Q: How does the starting nanobody sit on its target, a P-II family nitrogen regulator?

Target: MKMIIAYIRPERFDRVKEALVEKGFFALSVTEIRGRGAQKGITLRGGKVSIDLLPKLKLEIGVEDTFAESVVHIIREAAWTGKVGDGRIFVLPVDFSVRVRDEHITTT

Starting nanobody: QVQLQESGGGLVQAGGSLRLSCAASRSLSRRIGMNWYRQPPGMQRELVATILYDGYATYADSVKGRFTISRDRARNTVYLQMNSLKPEDTGVYYCNAQLPSDEGGPGDQYWGQGTQVTVSS

Co-folded model of the target and the binder:
């Protein structure tokens, strides 16, 4: 199992969601965040230093190893604008997962 | 219950080609991804290629440009075309059907029996 964590532009969420669903990837979690990527210019001489946190969405999707590359590609293509601030995708190994509703702990 | 059967393995000289087939015993869910794995002698099984229902395919770096995965939905069959074979491609090739994760946990999967591919130098 891999955990895919993607930070994307909020306006690209519907595209990403639709692309994932079309290819059969239904399980995902979304968190609204504020983040800072590329540095805004520093203004001097009577101006204020401005550091903006921009709205982003954090997507989390657990996938089988065989699907990890496909899902990264799907998200990247759907979220891409070519401009600074498009975001980033992380792929993390999952040691095991446990379904909460199970009566006994079964790790996989 | 789904059964997968591989065929098309054999002995081939380096630079040669083989086509592997994987027949499923019944029609599979549109959500299922079909995979080829291989197990080289004395090594762990490794992913070679994946094909989604719509034909989107991904490949291990070691086989990109040489191998092509494809599927025939009407025959419930997946193929692996292997060109420009190298001795390091030697191993047992397994077909795998993987249902995507629900609720973030592992989906069901099915394995074939495997077919031997041997590439002589």

A: All structures and binding changes here are computed, not measured. Numbering runs sequentially along each chain, without an antibody scheme. Binder T50, L52, Q98 and P100 surround target F67, while binder N35, Y37 and L47 cover target T66. Around this core, binder R31 lies against target F26, and the CDR3 backbone hydrogen-bonds to target E64. Each trial builds on the best design so far, the baseline, and is compared with it.

Q: Is the first trial, D54Y, Y56E, S101G and E103V, likely to gain or lose affinity?

A: Likely to lose a great deal. The mutations remove the salt bridges from binder D54 to target K23 and from binder E103 to target R101, along with the ring of binder Y56, which rests on target S70 and H73. No reliable pose emerges, and no single mutation can be blamed.

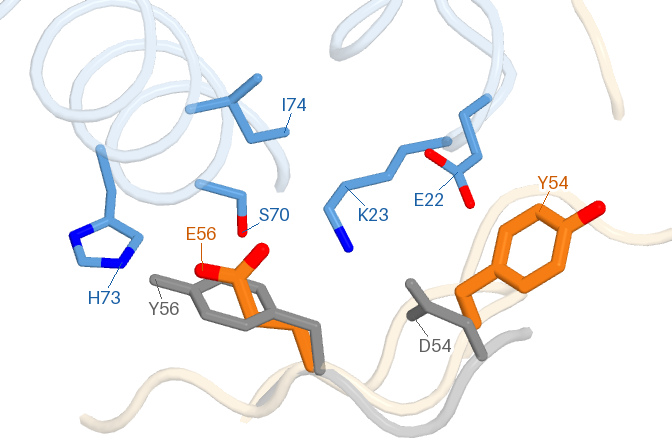
Y56E and D54Y on the earlier pose, with old side chains gray, new ones orange, and target K23, S70 and H73 blue. Throughout, dashed lines are the polar contacts of just the one model drawn; the discussion ignores those that don't recur across predictions.

Q: Would you expect N35Q, T50R, S101D and E103L to help engagement?

A: No, they should hinder it severely. Binder T50 hydrogen-bonds to the backbone of target T66 and touches target F67. Arginine may be too bulky there, but the variant's placement is uncertain and the other mutations could contribute.

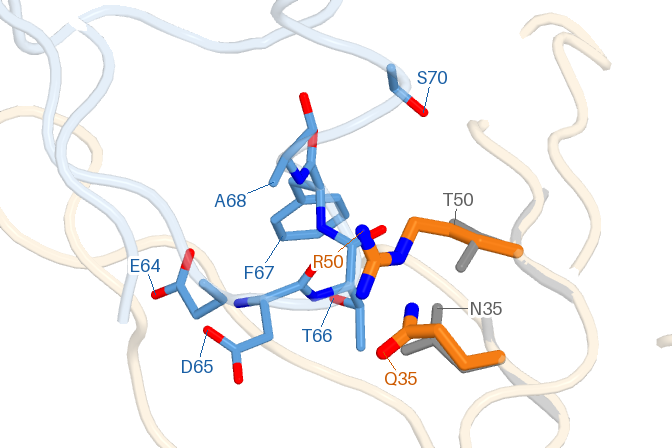
T50R and N35Q laid onto the earlier pose, near target T66 and F67.

Q: P106A would impair recognition. True?

A: Not true; predicted recognition stays about steady. This CDR3 proline rests on target M1 and T108, which alanine only grazes. The starting design remains the baseline.

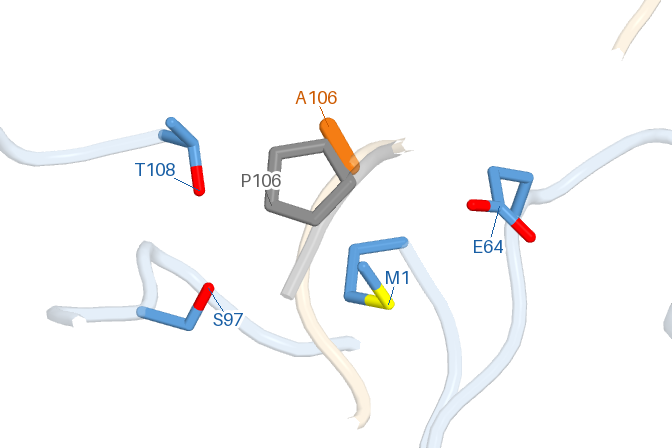
P106A near target M1 and T108.

Q: Is binding gained or reduced with R31M?

A: Sharply reduced, in the prediction. The CDR1 arginine lies on target F26 and hydrogen-bonds to the backbone of target G24. Methionine lacks its flat, charged tip, which may explain why no dependable pose remains.

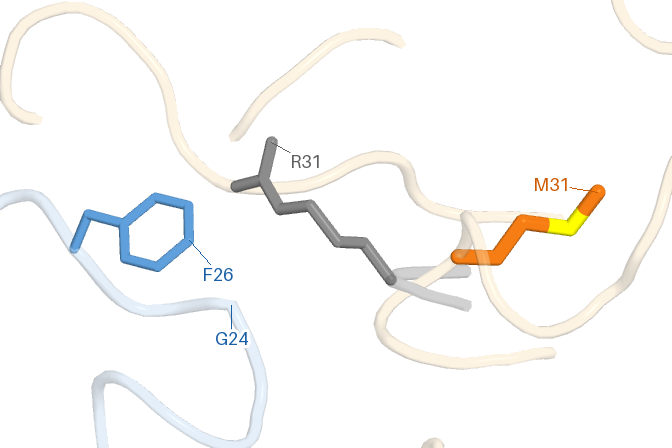
R31M near target G24 and F26.

Q: E103D: good or bad idea for binding?

A: Good idea; predicted affinity rises, making this the baseline. The CDR3 salt bridge moves from target R101 to target R99. Aspartate keeps the charge on a shorter arm, which perhaps fits this pairing better.

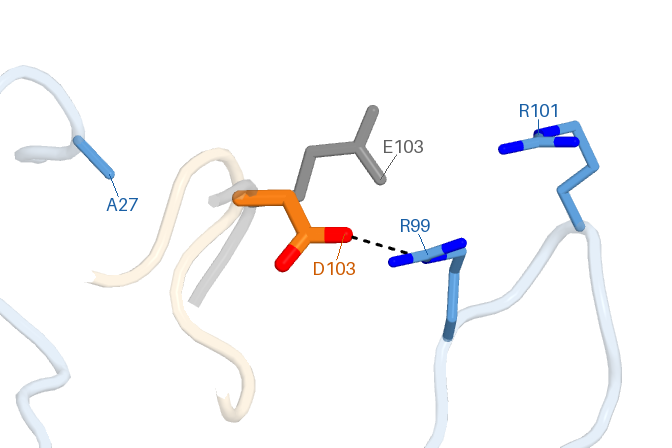
E103D near target R99 and R101.

Q: Does P100I make the binder less effective?

A: No, it is predicted to be more effective, and is kept. Isoleucine preserves proline's contacts with target F25 and F67 and adds G24. Its branched hydrocarbon plausibly lets CDR3 cover this aromatic patch better, although binder R31 loses its hydrogen bond.

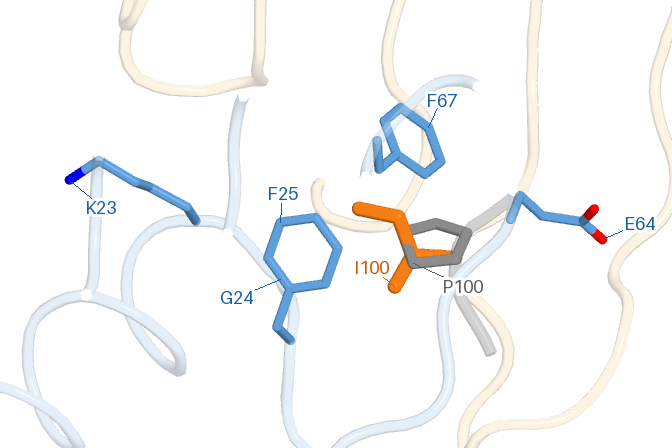
P100I near target G24, F25 and F67.

Q: Is affinity likely to rise or fall with R30D, D54Q, T58A and Q98E?

A: Likely to fall steeply, leaving no trustworthy pose. Binder R30, D54 and T58 bond to target E22, K23 and S70, respectively, and binder Q98 lies against target E64 and F67. New acids near target E22 and E64 could be repelled, though neither is tested alone.

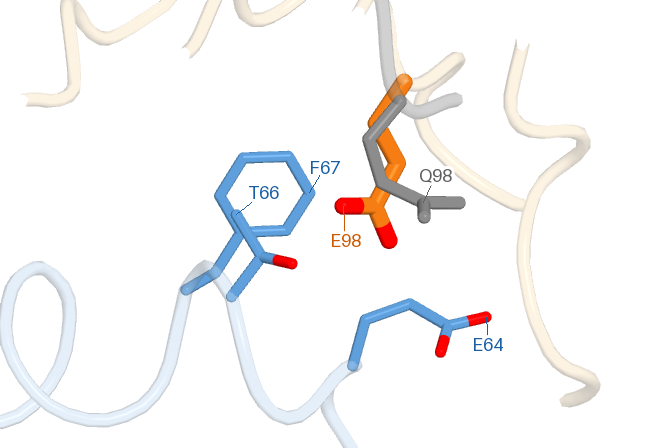
Q98E laid onto the earlier pose, near target E64, T66 and F67.

Q: Should R31T help the binder engage?

A: No, it should greatly hinder engagement. Arginine still covers target F26 in this baseline, whereas the threonine variant has no convincing placement. With methionine also failing, arginine's combination of reach and charge seems important.

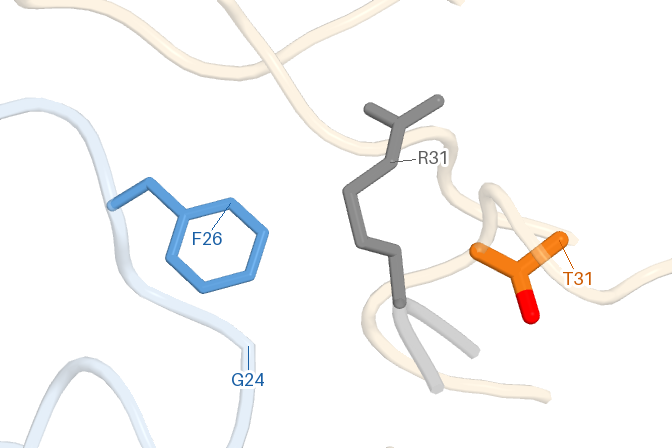
R31T near target G24 and F26.

Q: R31K, D54E, Y56D and I100P together would impair recognition. True?

A: True, modelled recognition suffers badly, and the pose becomes uncertain. The trial replaces the arginine on target F26, alters two binder residues touching target K23 and undoes the helpful isoleucine. Keeping a positive charge at binder position 31 is not enough in this combination.

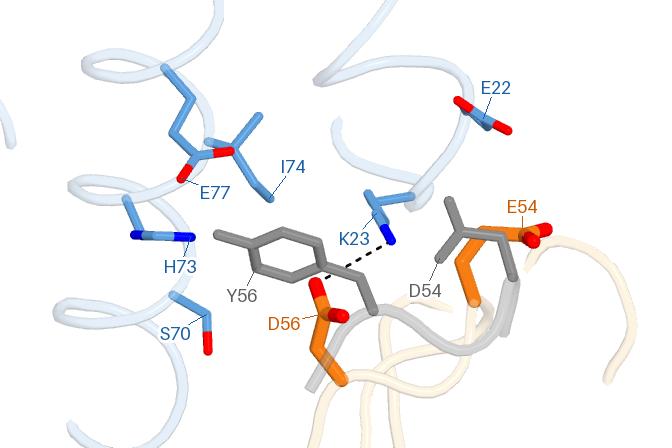
Y56D and D54E near target E22, K23, I74 and E77.

Q: Is binding gained or reduced with N35H, D54W, Y56D and L99K?

A: Gained, by prediction, and all four enter the baseline. In CDR2, binder D54 pairs with target K23 but sits near the like-charged E22. Afterward, binder W54 leans on that glutamate and binder D56 takes over the salt bridge, plausibly easing repulsion. Binder H35 adds target F67 to its T66 contact, while binder K99 only skims the surface. The credit cannot be divided.

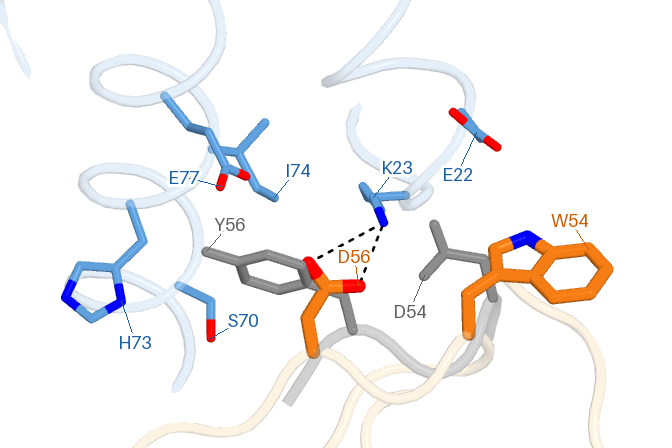
Y56D and D54W near target E22 and K23.

Q: H35N, D56Y, I100P and P106A: good or bad idea?

A: Bad idea; computed binding drops. The three reversions give up, respectively, contact with target F67, the salt bridge to target K23 and contact with target G24. Any of these might matter, as might the alanine, though it still reaches target T108.

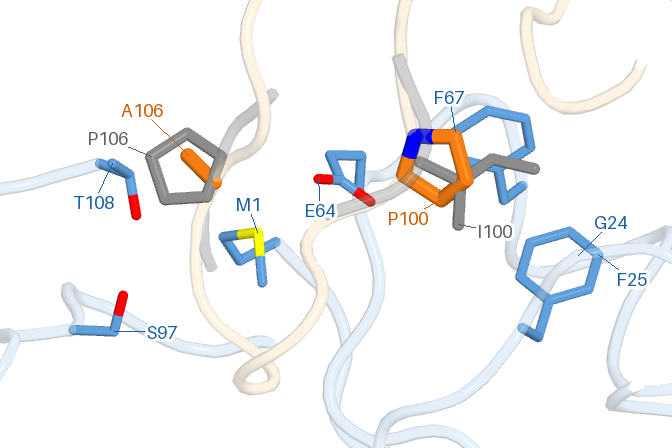
I100P and P106A near target G24, F25, F67 and T108.

Q: Does I32Y render the binder less effective?

A: No, it should be about equally effective, and is not adopted. Neither residue at this CDR1 position keeps a consistent contact with the target.

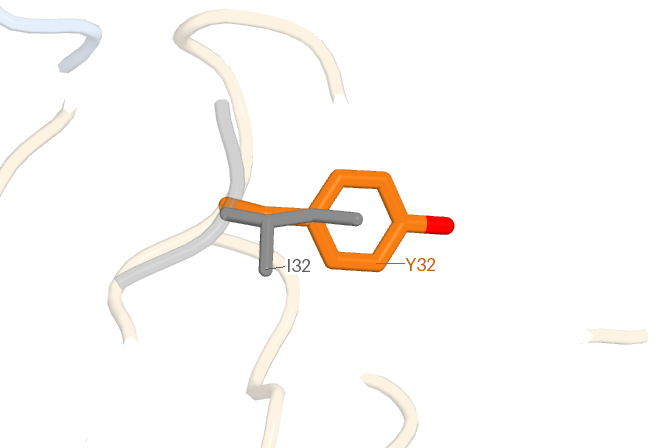
I32Y, with no target residue close enough to draw.

Q: Is I32Y paired with G105T likely to gain or lose affinity?

A: Likely to gain, and both are carried forward. Since I32Y alone is neutral, G105T appears responsible, at least alongside it. Threonine merely brushes target E64, S97, R99 and T108, so its own contacts do not explain the gain, but replacing flexible glycine may steady CDR3. Elsewhere, binder H35 and S101 gain hydrogen bonds to target T66 and E64, respectively.

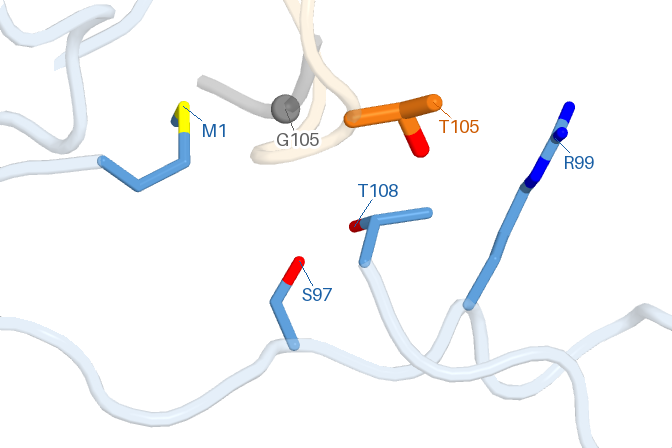
G105T near target S97, R99 and T108.

Q: Would you expect R30K to help?

A: No, predicted engagement seems unaffected, so arginine stays. Lysine preserves the salt bridge to target E22 and touches target F26, suggesting that either positive side chain serves at this CDR1 position.

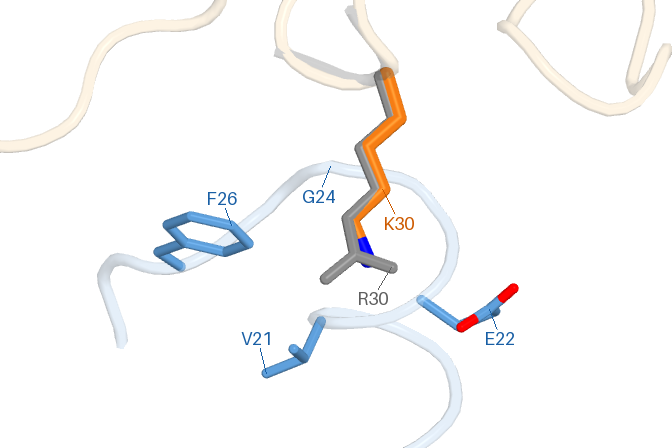
R30K near target E22 and F26.

Q: G104N would impair recognition. True?

A: True, according to the prediction. The CDR3 glycine's backbone hydrogen-bonds to target S97, whereas asparagine settles against target G62. Binder P106 also loses contact with target M1, so the loop may need glycine's small size or flexibility here.

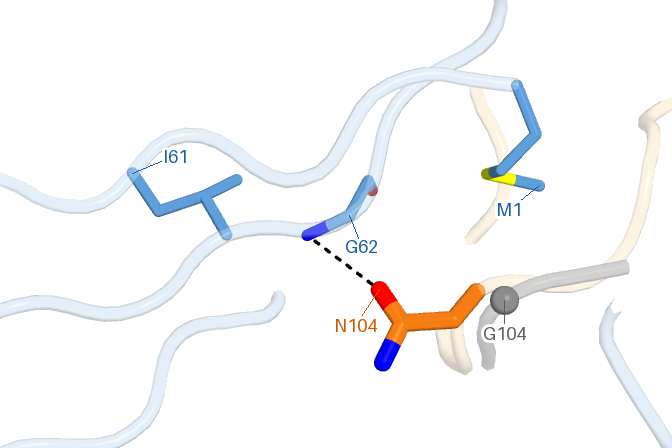
G104N near target M1 and G62.

Q: Is binding gained or reduced with Y59M?

A: Neither; modelled binding is about unchanged, and the baseline keeps its tyrosine. Both side chains make only glancing contact with target E69. This CDR2 position seems to lie at the fringe of the interface, where exchanging a ring for a flexible chain makes little difference.

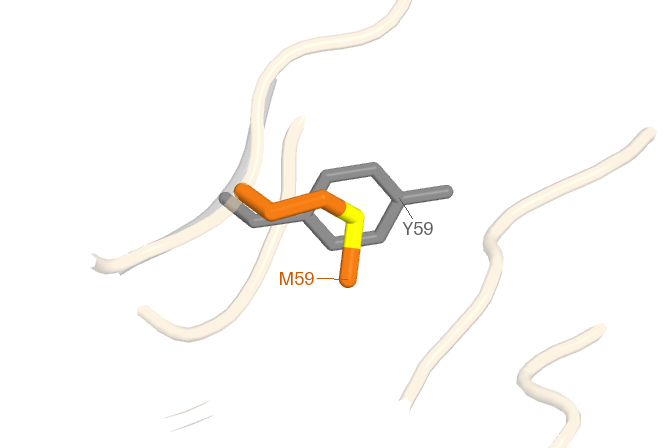
Y59M, with no target residue near enough to be shown.

Q: D102Y: good or bad idea for binding?

A: Bad idea; predicted binding drops a long way. Tyrosine presses on target A27, which aspartate hardly reaches, but binder D103 loses its salt bridge to target R99. Binder H35 also loses its hydrogen bond to target T66, and binder Q98 its contact with target E64. Accommodating the ring in CDR3 may displace interactions worth more than the one it adds.

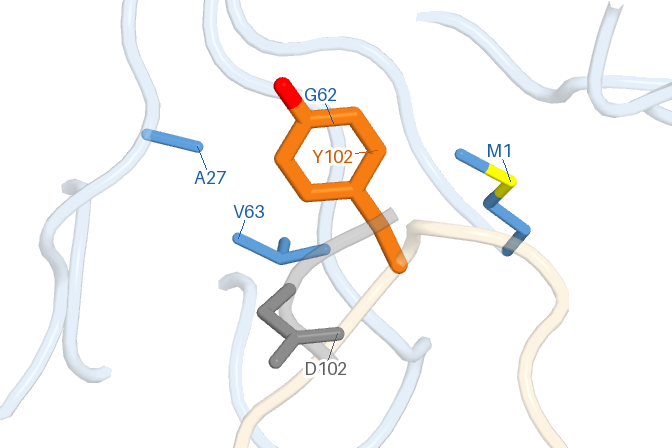
D102Y near target A27 and G62, with the old binder laid onto the new pose.

Q: Do R30S, G33R, L52V and P106H render the binder less effective?

A: Yes, it is expected to be far less effective. Serine gives up the charge that pairs with target E22, and valine shortens a side chain lying across target F25, F67 and S70. Arginine adds bulk close to target F67, while histidine replaces the proline on target M1 and T108. The variant cannot be placed with any certainty, so each is only a possible cause.

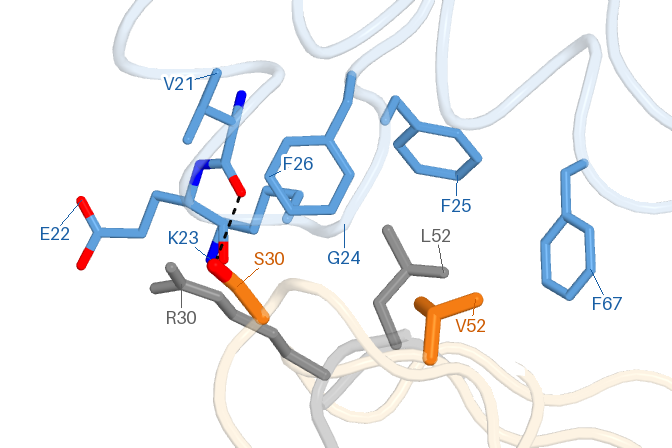
R30S and L52V near target E22, F25 and F67.

Q: On the present baseline, is P106A likely to gain or lose affinity?

A: Likely to lose affinity, so proline stays. Its ring rests on target M1 and T108, whereas alanine only grazes target E64. Neighboring CDR3 contacts shift too: the backbone of binder G104 trades its hydrogen bond to target S97 for one to target G62. The same mutation is neutral in the starting design, which suggests that the altered loop depends more on this rigid residue.

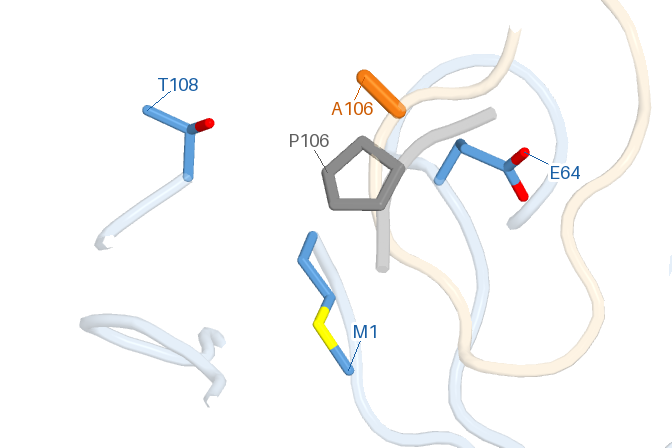
P106A near target M1, E64 and T108.

Q: Which design comes out best overall?

A: The one carrying I32Y, N35H, D54W, Y56D, L99K, P100I, E103D and G105T. It is predicted to bind far better than the starting nanobody, and its interface is modelled with confidence.

Final nanobody: QVQLQESGGGLVQAGGSLRLSCAASRSLSRRYGMHWYRQPPGMQRELVATILYWGDATYADSVKGRFTISRDRARNTVYLQMNSLKPEDTGVYYCNAQKISDDGTPGDQYWGQGTQVTVSS

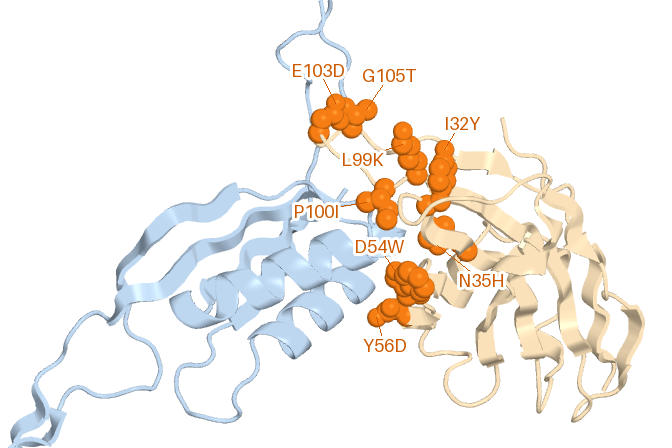
The final complex, with the target pale blue, the binder pale orange and the side chains that differ from the start as orange spheres.

Q: What does this target want from a binder?

A: The predictions favor a hydrophobic center over target F25 and F67, supplied by binder L52 and I100. Binder H35 and Q98 border it, touching target F67 while hydrogen-bonding to target T66, and the compact binder T50 fits alongside. Arginine at binder position 31, lying on target F26, looks especially important, since both single replacements fare very poorly.

Around that center, the predictions favor complementary charges: arginine or lysine at binder position 30 for target E22, aspartate at 56 for target K23, and aspartate rather than glutamate at 103, pairing with target R99. Binder W54 covers target E22 in place of an acid, though its benefit, like that of binder H35 and D56, is seen only in combination. In CDR3, the preferred run is binder G104, T105 and P106, which may shape the loop for its backbone hydrogen bonds to target E64 and S97.

They disfavor replacing binder R31, putting a bulky tyrosine at binder position 102, or giving up the glycine at 104 or the proline at 106 in the final loop. With less certainty, because the evidence comes from combined mutations, they also argue against acids facing target E22 or E64 and against crowding arginine in beside target F67.